Minibinder design against the toxin YafO

A histidine on one strand of YafO, a toxin from Gammaproteobacteria, marks this site. It lies close to a second histidine on the same strand and a third on a helix, and the surrounding surface mixes strands, loops and helices. The structures and effects on binding described here are a prediction model's best guesses, and none is a measurement.

Target sequence: MDAVFDELADQSPGLRDALVEDFRRFIESGKTDYPNYFGRQSIYNFPVEAERAHLCHMHLALPPRTFSKGRSLMDRTNPRDPEQDACLVYCEHYLWEGRVLLLNILYPDAHGKARNKRLMRYLAREAQAFQDS

Starting binder, 93 residues: MTARERREAYYEEAMAIILEVIAANGLGPDVDPEELAAALRASLSDEQFLRLMRLIQQYFLYFGDDDPGQDSPAYQFLKELYKQLEQVRRAAQ

Predicted structure:
């Protein structure tokens, strides 16, 4: 839900703006220019609405954490500790390369929060509307 | 288009580029990822090289965190190749 993203932005307003700017560069560079707090990206397989809408997440190492600089983007996943488990929820338009919608930041226990079907169906609905636009 | 269909399309497009470079350079099907990454860097324009890296990233995007397909030979090949492409690109900057 927007409340989690809005709450994080309220507590760390510079983080939200930095994330948005960094993600724009990431997409514009073809995913080759990224900061040390960006991690591996992955589609959601559940619920079916999220998978159908191509809802995705990216692992985040929220400050003061970073992923090791030598670690490939493909290997940058969070530890299983819920307090270190943060994700950006977003989607990429299936027709128009470079068009993305940033939806939410899930934290803490991002993978646990992604099991909340009501939340994920809401996010999937927003993603599906974006895909259909 | 389903997530599986989309990742298969990205795989096919990426492999079309890779196989063309393999053939043009007389490489075998068992080419070492480091040698292949070097050949790709040498054979592709900067735009083509970055597009290939993006295609491989898009392929990876469509595997959920727990998808067992991540253990497949195709996935592991592209993962190892992508790591070499990251190194080659950084060296060129």
């Amino acid at each position: 839900m927007d409340a989690v993203f809005d709450e994080l932005a309220d507590q760390s307003p510079g983080l939200r703006d930095a994330l948005v700017e960094d993600f724009r560069r990431f997409i514009e560079s073809g995913k080759t220019d990224y900061p040390n707090y960006f991690g591996r990206q992955s589609i959601y397989n559940f619920p079916v609405e999220a998978e159908r809408a191509h809802l995705c997440h990216m692992h985040l190492a929220l400050p003061p954490r970073t992923f090791s600089k030598g670690r490939s983007l493909m290997d940058r996943t969070n530890p299983r500790d819920p307090e270190q488990d943060a994700c950006l929820v977003y989607c990429e338009h299936y027709l128009w390369e470079g068009r993305v919608l940033l939806l939410n930041i899930l934290y803490p226990d991002a993978h646990g929060k992604a099991r909340n079907k009501r939340l994920m169906r809401y996010l999937a609905r927003e993603a599906q509307a974006f895909q259909d636009s | 288009m389903t997530a599986r269909e989309r990742r298969e399309a990205y795989y096919e497009e990426a492999m079309a580029i890779i196989l063309e470079v393999i053939a043009a350079n007389g490489l075998g099907p068992d080419v070492d990822p480091e040698e292949l990454a070097a050949a790709l860097r040498a054979s592709l324009s900067d735009e083509q090289f970055l597009r290939l890296m993006r295609l491989i990233q898009q392929y990876f995007l469509y595997f959920g965190d727990d998808d067992p397909g991540q253990d497949s030979p195709a996935y592991q090949f592209l993962k190892e190749l992508y790591k070499q492409l990251e190194q080659v690109r950084r060296a060129a900057q």

The binder lays helix 3 and the following loop against the target's strands around Ser42. Helix 1 approaches target His54 and Tyr94, and helix 4 runs along target Ser72 to Asp75. Each trial mutates the baseline, meaning the best binder so far, and is compared with it.

Trial 1 is Ala3Pro/Asp65Glu. Ala3, in helix 1, only grazes target Ile43, Glu51 and His54, while the side chain of loop residue Asp65 hydrogen-bonds to target Ser42, His57 and His111. Here is what the pair does to this binder: it raises predicted affinity, and both mutations enter the baseline. Pro3 packs against the residues alanine grazed. Glu65 gives up the side-chain bond to Ser42 but keeps a backbone one, adds target His59 to its histidine partners and packs on His57. A fuller fit at either position could explain the gain.

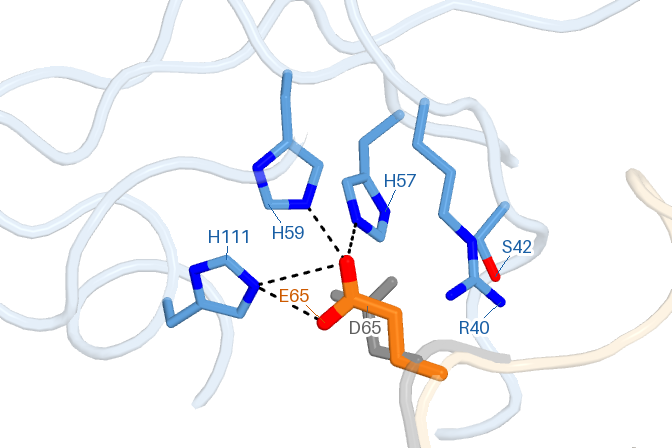
Asp65Glu beside target Arg40, Ser42, His57, His59 and His111, with the old side chain gray, the new one orange and target residues blue. In every panel, a dashed line is a polar contact in that particular model; a bond that most other predictions lack is treated as absent in the text.

Trial 2 is Leu50Met/Leu61Ile, both in helix 3. Leu50 rests on target Thr32. Leu61 packs on target Gln41, Ser42 and Cys56, and its backbone hydrogen-bonds to that of target Ile43. The variant behaves in the model as a binder about equivalent to the baseline, and is not kept. Met50 still covers Thr32, and Ile61 loses Cys56 but holds the rest. Aliphatic side chains of similar size seem interchangeable here.

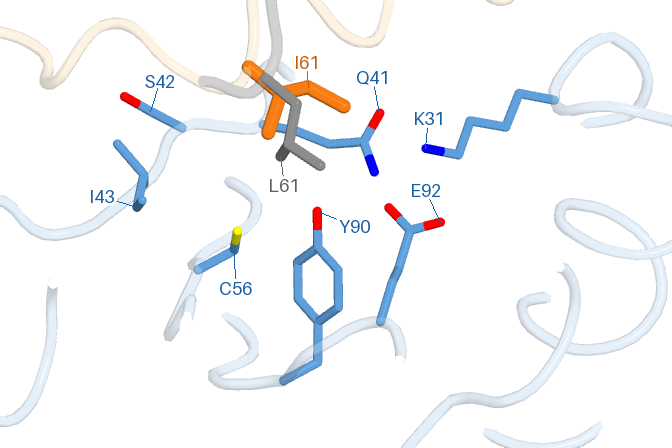
Leu61Ile with target Gln41, Ser42, Ile43 and Cys56.

Trial 3 is Thr2Ile/Glu86Ile. Thr2, near the N-terminus, brushes target His54. Glu86, in helix 4, packs on target Ser72 and hydrogen-bonds to it and to the backbone of target Leu73. The pair probably impairs binding, by the prediction, and is dropped. Ile2 stays peripheral, and Ile86 finds no lasting partner. Isoleucine cannot accept hydrogen bonds as a carboxylate does, which makes position 86 the likelier cause.

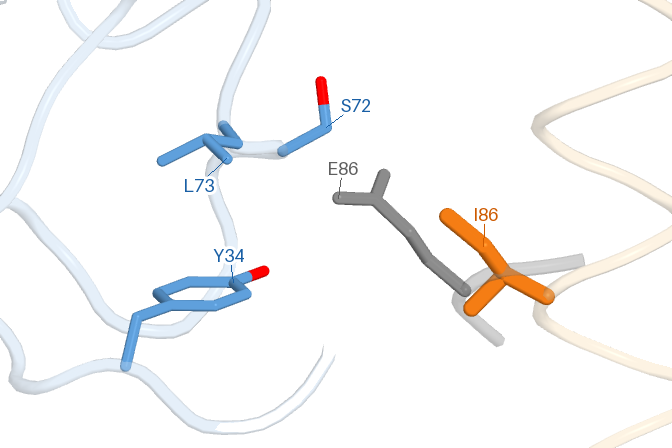
Glu86Ile with target Tyr34, Ser72 and Leu73.

Trial 4 is Glu65Asp/Tyr75Met. Glu65 sits among the target histidines, and Tyr75, in helix 4, lightly touches target Arg40 and Met74. The effect on this binder is a large fall in predicted affinity, so the baseline stands. Asp65 gains a salt bridge to Arg40 but loses the bond to His59 and the packing on His57, and Met75 has no steady contact. Shorter reach at 65 would agree with trial 1, although removing the tyrosine may matter as much or more.

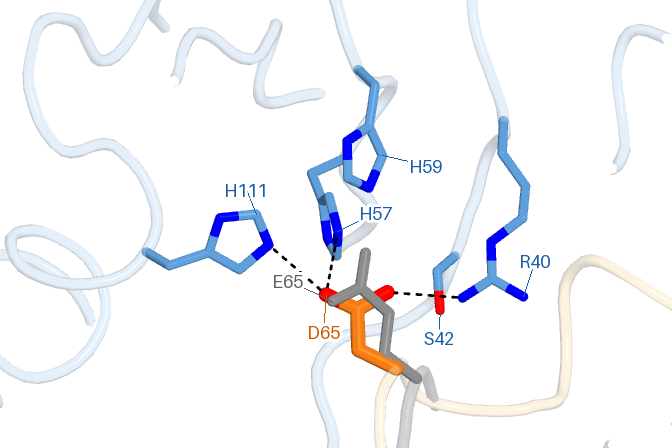
Glu65Asp with target Arg40, Ser42, His57, His59 and His111.

Trial 5 is Met53Leu/Leu61Tyr. Met53, in helix 3, packs on target Thr32, and Leu61 lies against target Gln41, Ser42 and Cys56. The variant is modelled as a severely compromised binder and is discarded. Leu53 loses Thr32. Tyr61 keeps the backbone bond and Cys56 but trades Gln41 and Ser42 for target Ile43, Tyr90 and Glu92, while binder Gln58 loses its bond to Glu92. The ring may be too bulky to fit without disturbing its neighbours.

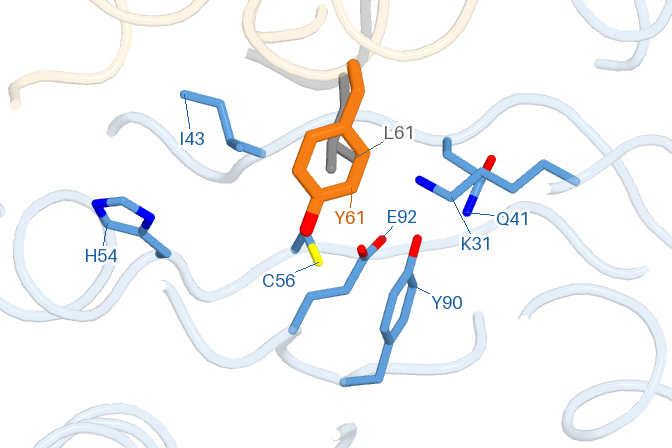
Leu61Tyr with target Gln41, Ile43, Cys56, Tyr90 and Glu92.

Trial 6 is Met1Arg/Asp67Leu. Met1 skims target His54 and Tyr94, and loop residue Asp67 skims target Asn45. These mutations are expected to weaken binding and are not carried forward. Arg1 still only skims His54, and Leu67 packs on Asn45. Nearby, binder Phe63 loses its backbone bond to target Ser42 and Glu65 stops packing on target His57. Replacing the aspartate may shift the loop, though the contacts give no firm explanation.

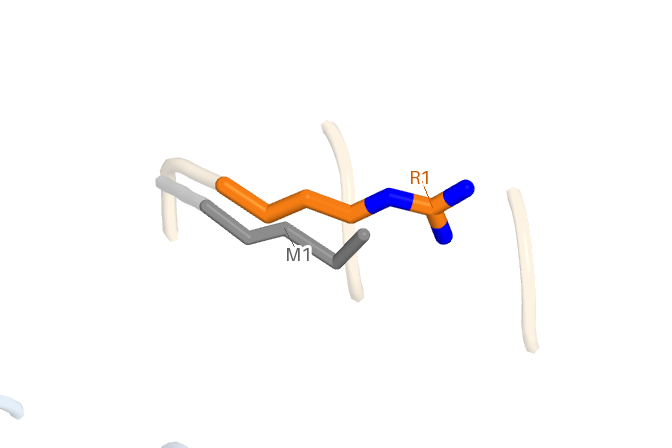
Met1Arg, with no target residue near enough to be drawn.

Trial 7 is Lys79Arg/Arg90Lys, both in helix 4. Lys79 has marginal contact with target Met74 and Asp75, as does Arg90 with target Lys69 and Gly70. The exchange leaves predicted affinity about unchanged, and the baseline stays. Arg79 forms a salt bridge with Asp75 but also approaches target Arg40, so attraction and repulsion may cancel. Lys90 remains at the edge.

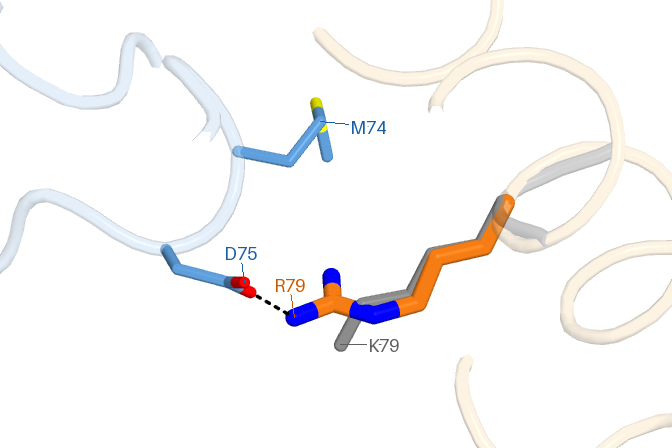
Lys79Arg with target Met74 and Asp75.

Trial 8 is Glu12Ala/Phe63Thr. Glu12, in helix 1, has no steady target contact, and loop residue Phe63 bonds to target Ser42 through its backbone. The variant behaves as a weaker binder in the model and is set aside. Ala12 likewise makes no contact, while Thr63 loses the bond and only brushes target Ile43 and Asn45. Since that bond needs no particular side chain, the phenylalanine may help by holding the loop in shape.

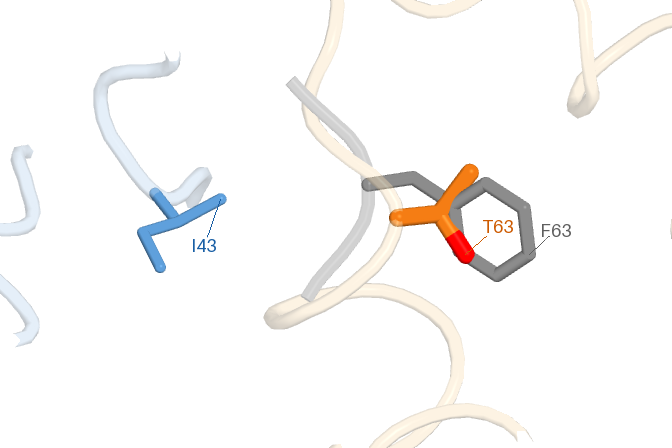
Phe63Thr with target Ile43.

Trial 9 is Gln58Trp/Phe60Met, both in helix 3. Gln58 hydrogen-bonds to target Lys31 and Glu92, and Phe60 packs on target Met74. The pair probably makes little difference to modelled binding, and is not kept. Trp58 exchanges the hydrogen bonds for packing on target Glu97, which also gains a salt bridge from binder Arg51, and Met60 still meets Met74. The new contacts plausibly offset the lost ones.

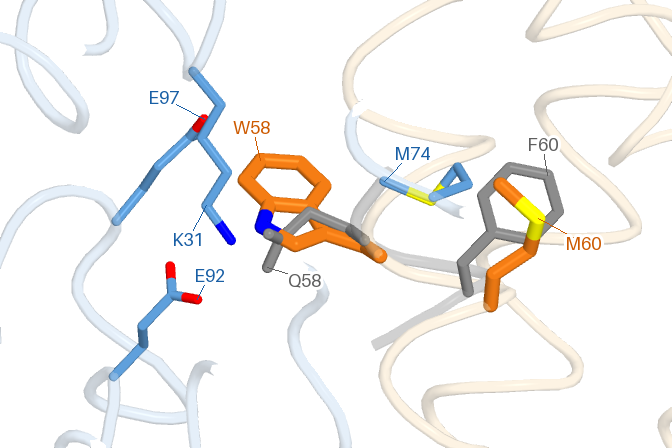
Gln58Trp/Phe60Met with target Lys31, Met74, Glu92 and Glu97.

Trial 10 is Pro3Glu/Tyr82Ala. Pro3 packs on target Ile43, Glu51 and His54, and Tyr82, in helix 4, on target Met74. Together the mutations lower predicted affinity, and they are dropped. Glu3 bonds to target Asn45 but leaves His54 and puts a negative charge beside Glu51. Ala82 is too short to reach Met74. Either the repulsion or the lost packing could be responsible.

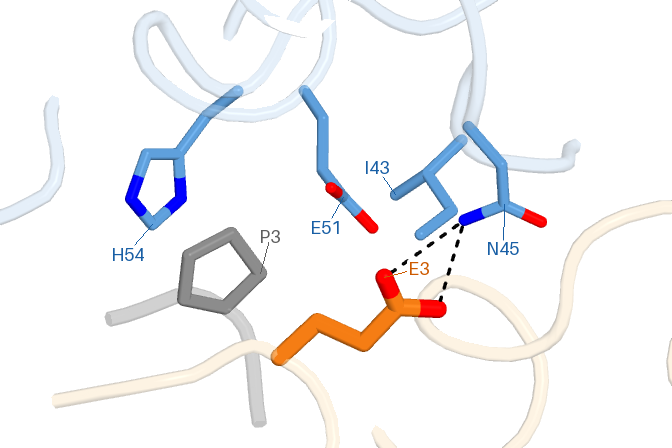
Pro3Glu with target Ile43, Asn45, Glu51 and His54.

Trial 11 is Tyr62Arg/Arg89Lys. Tyr62, in helix 3, packs on target Ile43 and His54 and hydrogen-bonds to the latter. Arg89, in helix 4, packs on target Thr32 and bonds to its side chain and backbone. The variant is predicted to bind about as well as the baseline, which is retained. Arg62 merely grazes Ile43, and Lys89 keeps the packing and the bond to the Thr32 backbone. The contacts do not explain why losing the tyrosine costs so little.

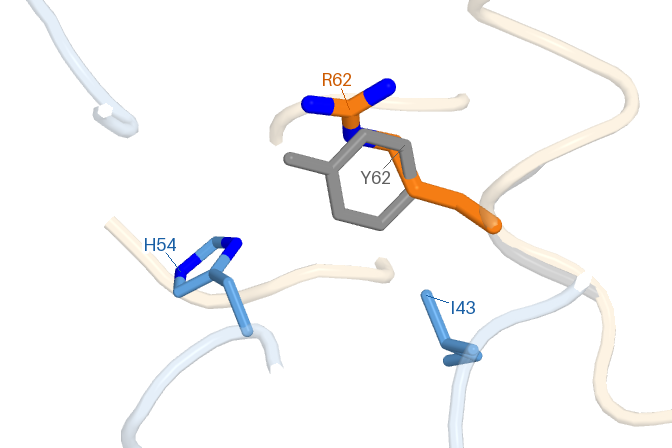
Tyr62Arg with target Ile43 and His54.

Trial 12 is Arg54Phe/Lys79Val. Arg54, in helix 3, packs on target Gly30 and forms a salt bridge with target Glu97, while Lys79 sits loosely by target Met74 and Asp75. The pair probably improves binding, according to the model, and becomes part of the baseline. Phe54 packs across Gly30, Glu97 and target Lys31, and binder Arg51 takes over the salt bridge. Val79 only brushes Met74. The gain may come from adding packing while keeping a partner for Glu97, or from removing a positive charge in the vicinity of target Arg40.

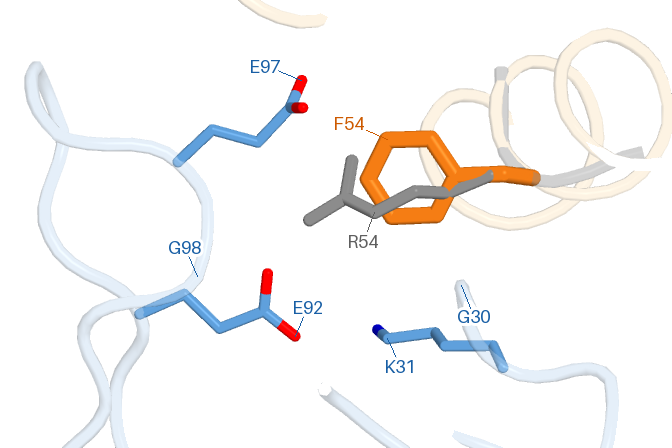
Arg54Phe with target Gly30, Lys31, Glu92 and Glu97.

Trial 13 is Arg6His/Glu65His. Arg6, in helix 1, packs on target Tyr94 and bonds to its backbone, and Glu65 bonds to target His57, His59 and His111. Here predicted affinity stays about the same, and neither mutation is kept. His6 preserves the Tyr94 contacts and adds packing on target His54. His65 retains only the backbone bond to target Ser42. Unless His6 is compensating, the bonds to the histidines are worth less than they appear, so their loss is an incomplete explanation for trial 4.

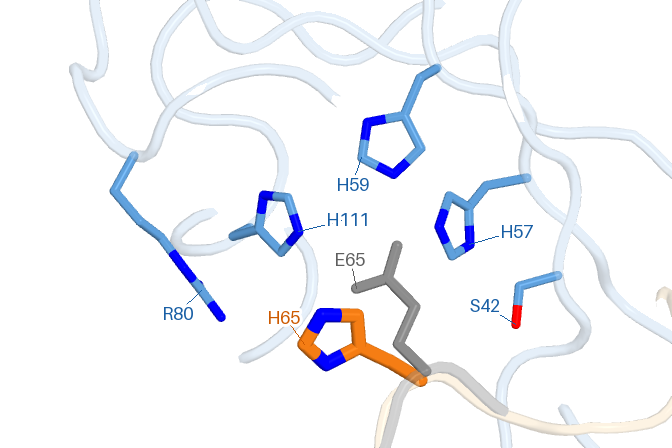
Glu65His with target Ser42, His57, His59 and His111.

Trial 14 is Phe54Met/Glu86Phe. Phe54 covers target Gly30, Lys31 and Glu97, and Glu86 bonds to target Ser72 and Leu73. The variant behaves as a compromised binder in the prediction and is discarded. Met54 touches only Gly30. Phe86 packs along target Gly70, Arg71 and Ser72 but makes no hydrogen bonds, and binder Lys83 and Arg89 lose contacts too. As in trial 3, the missing carboxylate is a suspect, here alongside thinner packing at 54.

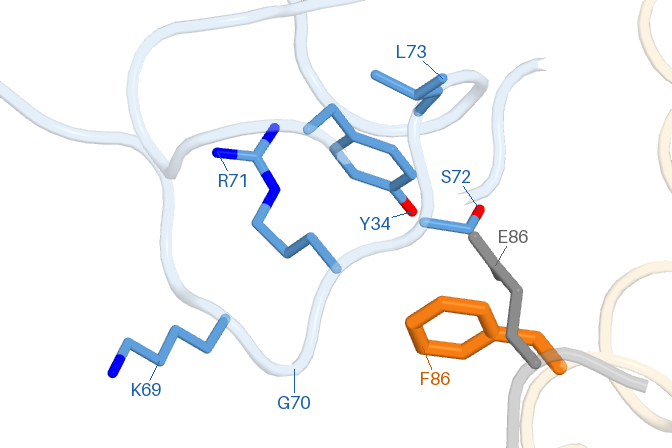
Glu86Phe with target Gly70, Arg71, Ser72 and Leu73.

Trial 15 is Arg51Glu/Phe54Arg. Binder Arg51, in helix 3, pairs with target Glu97, and Phe54 packs on that residue and on target Gly30 and Lys31. The change probably has little effect on computed binding, and the baseline stands. Binder Glu51 makes no steady contact, but Arg54 resumes its salt bridge to Glu97, joined by a salt bridge from binder Arg6 and a hydrogen bond from binder Tyr10. Glu97 seems to accept partners from several positions, and the phenylalanine cannot be given sole credit for trial 12.

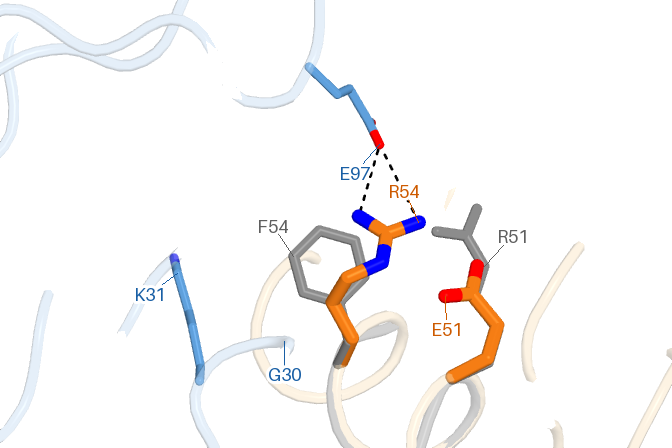
Arg51Glu/Phe54Arg with target Gly30, Lys31 and Glu97.

Trial 16 is Leu61Phe/Tyr75Lys. Leu61 packs on target Gln41, Ser42 and Cys56, and in this baseline Tyr75 hydrogen-bonds to target Arg40. The pair sharply lowers predicted affinity and is dropped. Phe61 keeps the leucine's contacts and adds target Ile43 and Glu92, while Lys75 has no lasting partner. As with Tyr61, binder Gln58 loses Glu92 and binder Pro3 loses target His54, which suggests that a ring at 61 displaces the binder. Yet trial 4 also removed Tyr75 and fared very poorly, so both mutations may contribute.

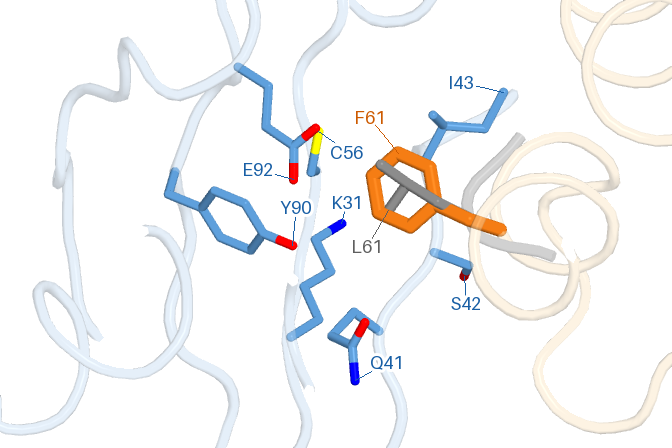
Leu61Phe with target Gln41, Ser42, Ile43, Cys56 and Glu92.

Trial 17 is Pro3Arg/Glu86Tyr. Pro3 rests on target Ile43, Glu51 and His54, and Glu86 bonds to target Ser72 and Leu73. The variant is modelled as a weaker binder and is not kept. Arg3 preserves the packing and adds a salt bridge to Glu51 and bonds to target Asn45 and the Tyr44 backbone. Tyr86 packs on target Arg71 and Ser72 and bonds to the backbone of target Lys69, but the glutamate's bonds are gone, as is the salt bridge from binder Lys83 to target Asp75. Every replacement of Glu86 accompanies a predicted loss, which points to that position without isolating it.

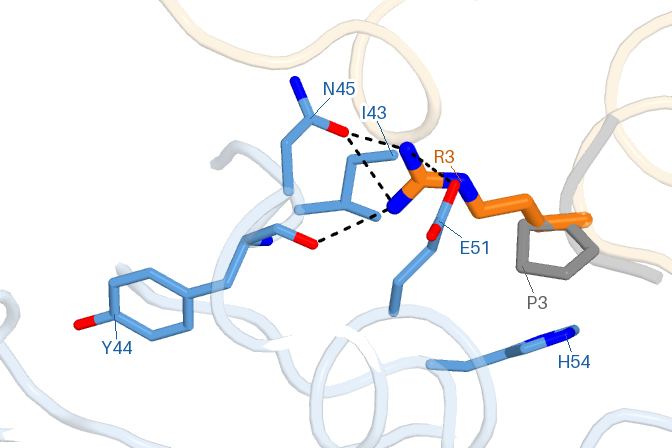
Pro3Arg with target Ile43, Tyr44, Asn45, Glu51 and His54.

The best design overall is that of trial 12, carrying Ala3Pro/Arg54Phe/Asp65Glu/Lys79Val. It is predicted to bind far better than the starting binder, and its interface is modelled with confidence.

Final binder: MTPRERREAYYEEAMAIILEVIAANGLGPDVDPEELAAALRASLSDEQFLRLMFLIQQYFLYFGEDDPGQDSPAYQFLVELYKQLEQVRRAAQ

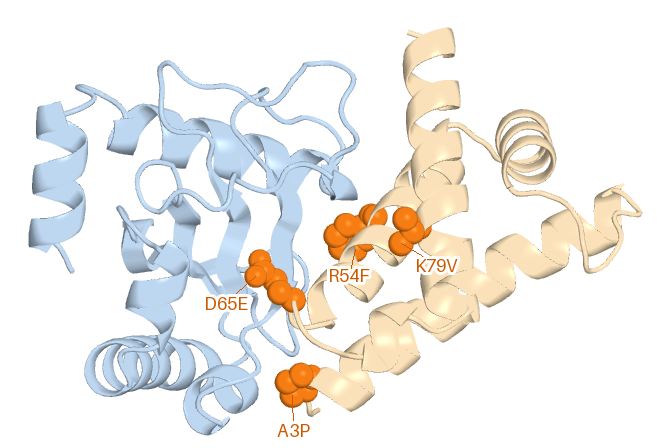
The final complex, with the target pale blue, the binder pale orange and the side chains that differ from the start as orange spheres.

Against YafO, the predictions favor a medium-sized aliphatic residue, leucine or isoleucine, at binder position 61, with backbone bonds from it and the following loop to target Ile43 and Ser42. They favor keeping Phe63 in that loop, and glutamate at 65 facing the target histidines, although histidine is tolerated there alongside His6. On helix 4 they favor Glu86 against target Ser72 and Leu73, Tyr75 near target Arg40, and hydrophobic cover for target Met74 from positions 60 and 82. Proline suits position 3, and phenylalanine or arginine suits 54, with an arginine at 51 or 54 to meet target Glu97.

The predictions disfavor aromatic rings at 61, hydrophobic or aromatic replacements for Glu86, the loss of Tyr75, and possibly aspartate at 65 or an acidic residue at 3. Extra contacts alone do not ensure better predicted binding, and because the mutations come in pairs, each single-position preference remains an inference.